Shaping a nanobody against a bacterial GIY-YIG domain protein

A surface that mixes charged side chains, greasy side chains and backbone polar groups poses an awkward problem, because a binder must cover the nonpolar parts while compensating every polar group it takes out of water. The site on this bacterial GIY-YIG domain-containing protein was such a surface, made of a strand with neighbouring helices and loops.

Target sequence: MYYVYVLKSLKTNRYYIGSTKDIDRRLKEHQSGFSRYTKSRGPWELIYKEEKVTLNEAEKREQFFKTGDGRRVLKKILGQLAS

Starting nanobody: QVQLVESGGALVQPGGSLRLSCAASGFGSSINNPRWYRQAPGKEREWVAAILELGSTLTYEDSVKGRFTISRDDARNTVYLQMNSLKPEDTAVYYCAATEQVEYLSKKAPILKVHWGQGTQVTVSS

Folding the sequences together gives this model.
Amino acid sequence: MYYVYVLKSLKTNRYYIGSTKDIDRRLKEHQSGFSRYTKSRGPWELIYKEEKVTLNEAEKREQFFKTGDGRRVLKKILGQLAS
Amino acid sequence: QVQLVESGGALVQPGGSLRLSCAASGFGSSINNPRWYRQAPGKEREWVAAILELGSTLTYEDSVKGRFTISRDDARNTVYLQMNSLKPEDTAVYYCAATEQVEYLSKKAPILKVHWGQGTQVTVSS
Repeated sequence: MYYVYVLKSLKTNRYYIGSTKDIDRRLKEHQSGFSRYTKSRGPWELIYKEEKVTLNEAEKREQFFKTGDGRRVLKKILGQLAS
Repeated sequence: QVQLVESGGALVQPGGSLRLSCAASGFGSSINNPRWYRQAPGKEREWVAAILELGSTLTYEDSVKGRFTISRDDARNTVYLQMNSLKPEDTAVYYCAATEQVEYLSKKAPILKVHWGQGTQVTVSS
């Protein structure tokens, strides 16, 4: 089982979108600062995940969420309205 | 109805200590990722400390490490911020926030809602 996921920084309120087969391990890696990007912008809260059967499906969904249209879809899923 | 209510803010001298409390009510099963923010006059609100559910990790903004301690009492559904060695720069309104997991999607994707308290004033001055 694979996942596409969205994190929100508690510090900056920015989003991070990624995909993985092990969401718990990947989130621990983001919190521990394994990546320079996620270390400097942490701490992170998992705010959304979707299960996918294949890695390709998860990666396609990740790339979609990073587009303008995908961001609008994601906002609707998260229940937040532009104010 | 979900509510977060902060208390314990006061006027204190530099070097002093305070303990803030955040009482939660109306949450279904539990408070997720409880955390503190603060906003000084004329500044943007900034994150201070959090308890992260994954890994049960306590994390702090650099300027408060070693001086502030976040904790929780699940039996009382309350989150605390122990503030020691207070400095004038710590003067701010302190806000508690926490996440409620709300399931609205039939595809098992949880939706998260963040709740905020009204704030408690901490003033550090001679």

All structures and statements about binding here came from computed predictions of the interface, not from measurement. Residues are numbered sequentially along each chain, without an antibody numbering scheme. Each trial was built on and compared with the current lead, initially the starting nanobody.

The first trial made the replacement R35->W in CDR1, where the arginine lay against target L10 and formed a salt bridge with target E45. Computed binding went down. The variant could not be placed reliably on the target, but losing the positive charge opposite the glutamate was a likely cause.

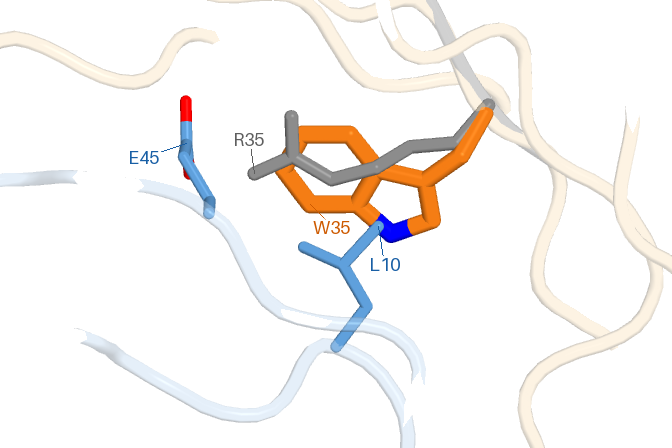
R35->W overlaid on the earlier pose, with the old side chain gray, the new one orange, and target L10 and E45 blue. The close-ups each come from a single predicted structure, whose polar contacts are dashed; some don't hold up in repeat predictions, and the text doesn't count them.

Next, L52->S in CDR2 was paired with L112->H in CDR3. Binder L52 had touched target Q31 and P43, and binder L112 had touched target I47. The modelled interface deteriorated, and no trustworthy pose emerged. Trading two leucines for polar residues may have cost nonpolar contact, though neither replacement could be blamed separately.

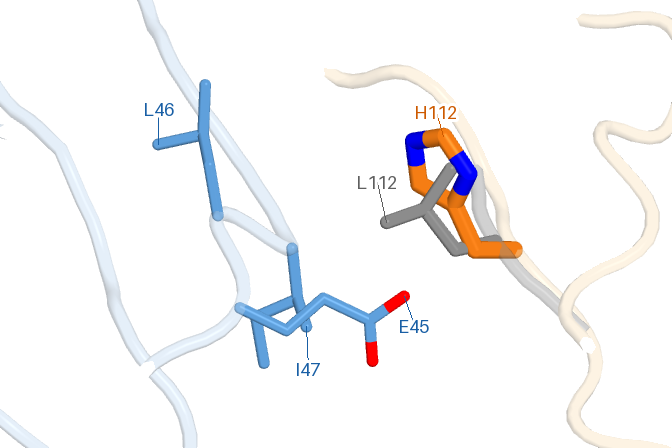
L112->H overlaid on the earlier pose, beside target E45, L46 and I47.

T57->I changed a CDR2 threonine that had no consistent contact with the target. Computed binding went up, and the variant became the current lead. The isoleucine rested against target Q31, probably offering it more nonpolar surface. The pose also shifted: binder E53 took over from L54 against target L27, binder L52 loosened from target Q31, and binder Y37 lost its hydrogen bond to the target L10 backbone.

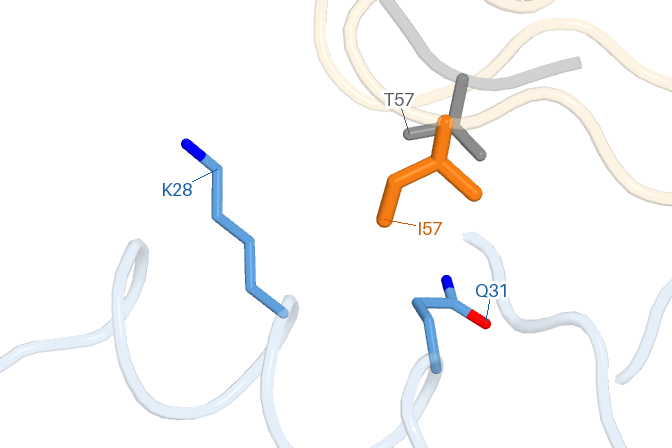
T57->I with target K28 and Q31.

Binder L52 now only grazed target L10, Q31, P43 and W44, and the following trial tested L52->H. The modelled interface deteriorated sharply, leaving no dependable pose to inspect. Together with the earlier serine variant, this suggested that polar groups were poorly tolerated here, however light the leucine's contacts looked.

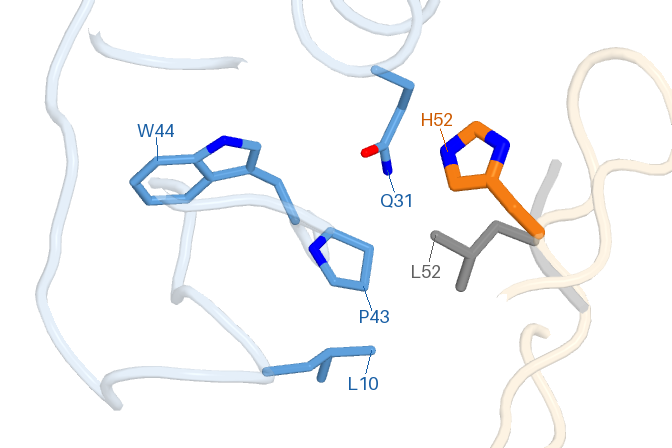
L52->H with target L10, Q31, P43 and W44.

In CDR3, P110->S replaced a proline that lacked a regular target partner. The modelled interface improved, and the serine was carried forward. Its backbone hydrogen-bonded to that of target K49, binder K108 paired likewise with target E51, and binder I111 settled against target Y48 and L78. Binder N33, R35 and E53 lost contacts with target E45, L10 and L27, respectively. Proline has no amide hydrogen and restricts the backbone, so removing it probably let CDR3 pair along the target strand.

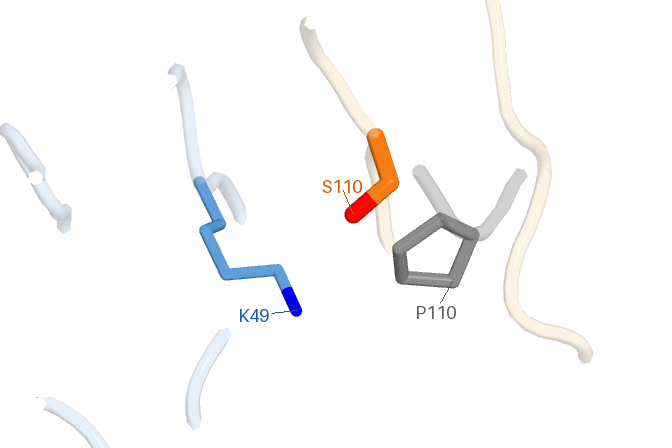
P110->S near target K49, with the old binder overlaid on the new pose.

K108->G removed the side chain from the CDR3 residue whose backbone bonded to target E51. The replacement was expected to reduce affinity. That hydrogen bond survived, while binder I111 exchanged contact with target A82 for I77. These contacts did not readily explain the loss, but glycine's flexibility may have made the paired segment costlier to order.

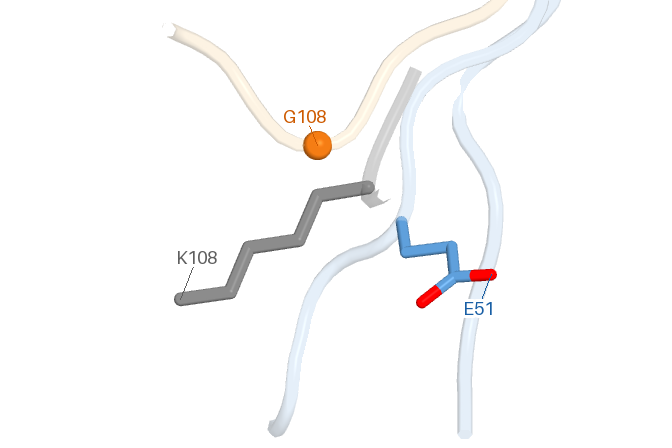
K108->G with target E51.

The neighbouring replacement A109->I enlarged an alanine that touched target E50. Computed binding rose, making this the current lead. The isoleucine reached both Y48 and E50 of the target, and binder S110 added contact with target K49. Alternate side chains of a strand point the same way, so a larger, strand-favoring residue was plausibly well suited to spanning the pair.

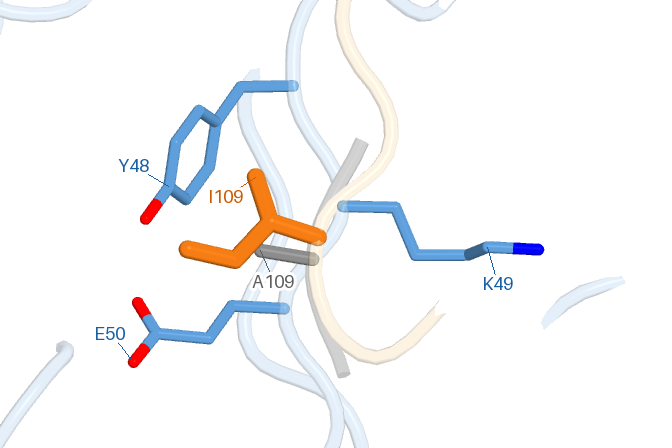
A109->I with target Y48, K49 and E50.

Two CDR3 replacements, Y104->A and I111->L, were then made together. The tyrosine had leaned on target L81 and hydrogen-bonded to its backbone, while the isoleucine touched target Y48, L81 and A82. Computed binding fell steeply. The alanine made no lasting contact, whereas the leucine still met target Y48 and L81, along with I77. Losing the tyrosine seemed the likelier cause, although the trial did not isolate it.

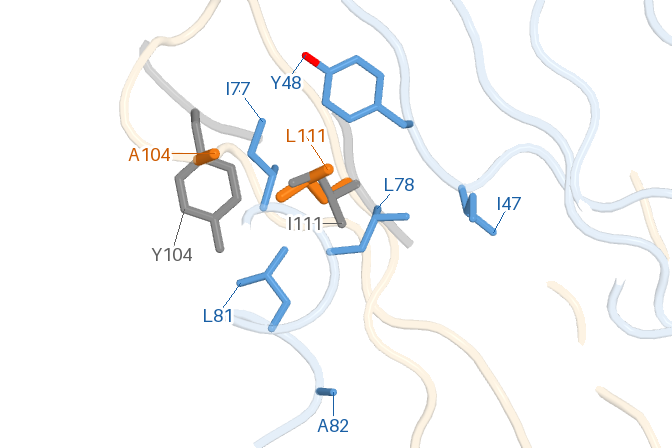
Y104->A and I111->L with target residues including Y48, I77, L81 and A82.

Another trial combined R35->K, at the salt bridge to target E45, with Y104->L, at the contact with target L81. The pair was expected to reduce affinity. Lysine preserved the salt bridge and touched target L10, but the leucine found no stable partner. This again pointed toward the tyrosine's reach and hydroxyl group, without excluding a cost from the lysine.

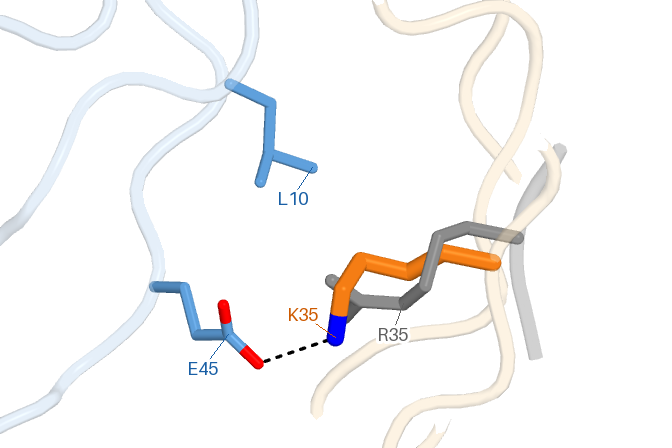
R35->K with target L10 and E45.

I111->F and L112->A altered adjacent CDR3 residues. The isoleucine had contacted target Y48, L81 and A82, and the leucine lay along target E45, L46 and I47. The modelled interface deteriorated. Phenylalanine retained only target L81, and alanine only target I47, including a backbone hydrogen bond. Binder I109 also lost target E50. The ring may have fitted badly, the alanine may have been too small, or both.

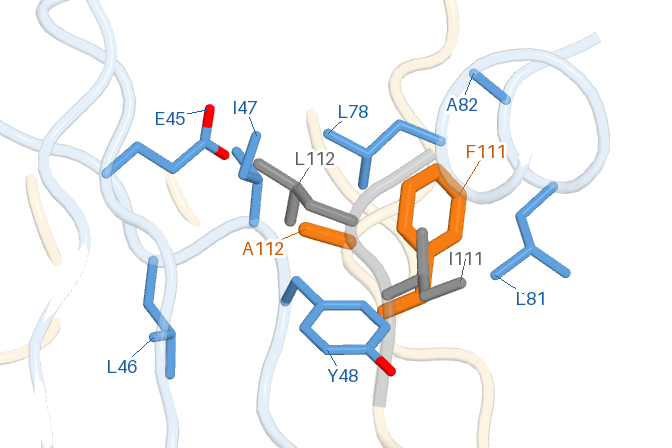
I111->F and L112->A with target residues including E45, L46, I47, Y48 and L81.

E103->Y replaced a CDR3 glutamate that made no persistent target contact. Computed binding stayed about level, so the current lead was retained. Although binder K113 gained contact with target S83, the tyrosine found no partner, presumably because it sat too far from the surface.

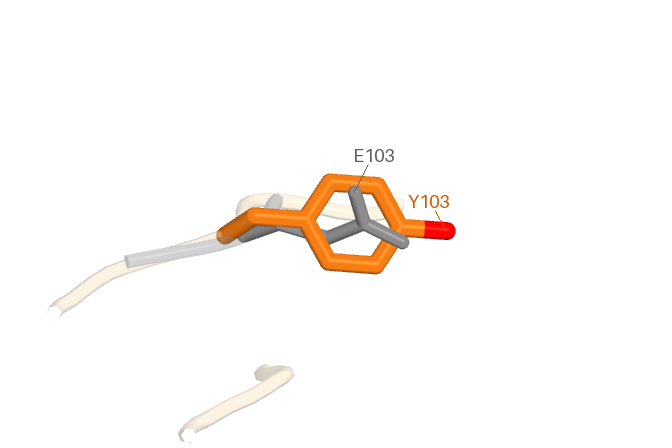
E103->Y, with no target residue near enough to draw.

L112->Y was then tried with K113->I. The leucine had covered target E45, L46 and I47, and the lysine touched target A82. The modelled interface was essentially unchanged in quality, and the pair was not adopted. Tyrosine kept target L46, I47 and the backbone bond, while isoleucine kept target A82. Preserving most of the same contacts probably accounted for the even result.

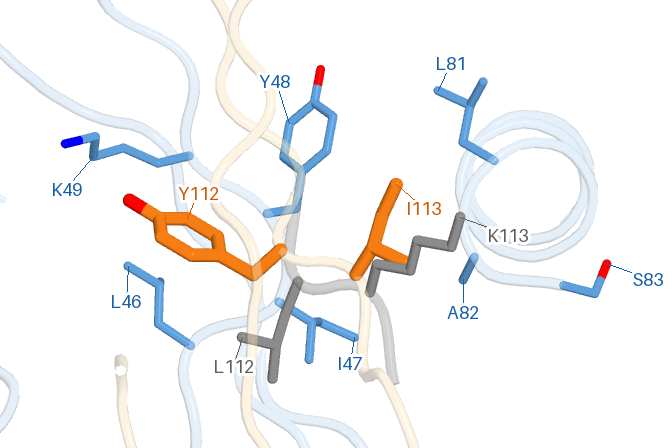
L112->Y and K113->I with target residues including L46, I47 and A82.

I111->V shortened the binder side chain facing target Y48, L81 and A82. Little change in affinity was predicted, and the isoleucine stayed. Valine reached the same target residues, although binder L112 lost target L46. A slightly smaller branched side chain apparently sufficed here.

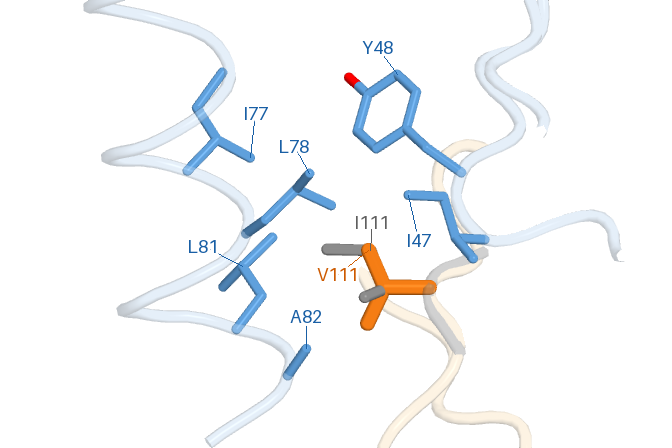
I111->V with target residues including Y48, L81 and A82.

Back in CDR1, R35->N replaced the arginine that paired with target E45. Computed binding dropped. The short, neutral asparagine only brushed target L10 and E45. As with tryptophan, the result fitted a need for a positive charge able to reach the glutamate.

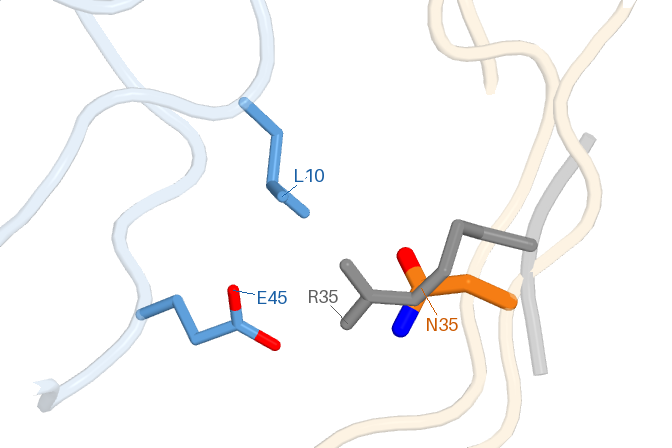
R35->N with target L10 and E45.

E103->Y and L112->Y were next combined, changing the glutamate without a steady partner and the leucine lying along target E45, L46 and I47. The modelled interface improved, and both entered the current lead. Binder Y103 still had no regular contact, while Y112 held target L46 and I47 and kept the backbone bond. Elsewhere, binder R35 regained target L10, and binder E53 met target L27 and K28. Neither replacement had helped in its earlier trial, and their own contacts did not explain the gain; a subtle resettling of the interface was one possibility.

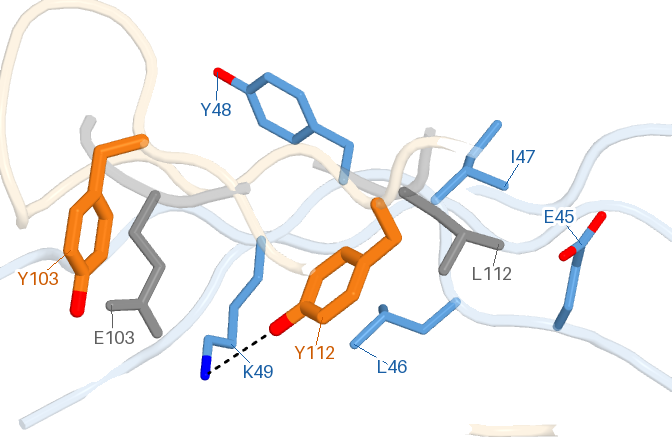
E103->Y and L112->Y with target E45 through K49.

K107->R exchanged positive side chains at a CDR3 position that skimmed target E51. Computed binding hardly moved, and the lysine was kept. Binder K113 gained a hydrogen bond to the target S83 backbone, but the arginine remained marginal to target E51, probably too peripheral to matter.

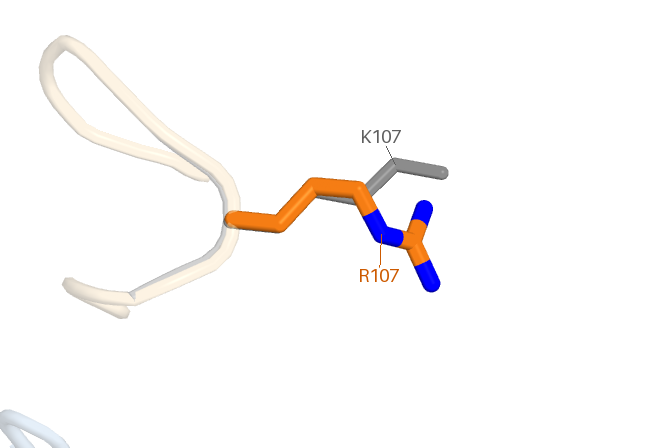
K107->R, with no target residue near enough to draw.

The best design overall carried T57->I, E103->Y, A109->I, P110->S and L112->Y. Its interface was confidently modelled, and its computed binding was far above that of the starting nanobody.

Final sequence: QVQLVESGGALVQPGGSLRLSCAASGFGSSINNPRWYRQAPGKEREWVAAILELGSILTYEDSVKGRFTISRDDARNTVYLQMNSLKPEDTAVYYCAATEQVYYLSKKISIYKVHWGQGTQVTVSS

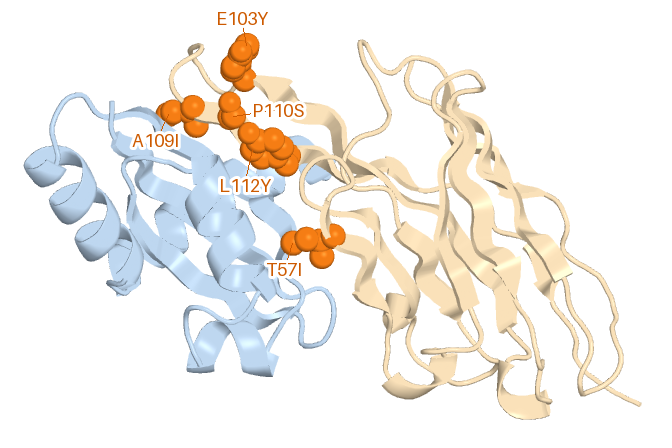
The final complex, with the target pale blue, the binder pale orange and the side chains that differ from the start as orange spheres.

For this target, the predictions favored a CDR3 that ran along the strand, with the backbones of binder positions 108, 110 and 112 bonded to target E51, K49 and I47. On the binder, they favored isoleucine at 109 over target Y48 and E50, isoleucine or valine at 111 against the helix around target L81, a large side chain such as tyrosine or leucine at 112, and probably tyrosine at 104. Outside CDR3, they favored arginine at 35 opposite target E45, leucine at 52, and isoleucine at 57 against target Q31. They argued against a neutral residue at binder position 35, a polar one at 52, glycine at 108 and proline at 110. Less certainly, because the evidence came from paired replacements, they also argued against shrinking 104 or 112 and against an aromatic ring at 111.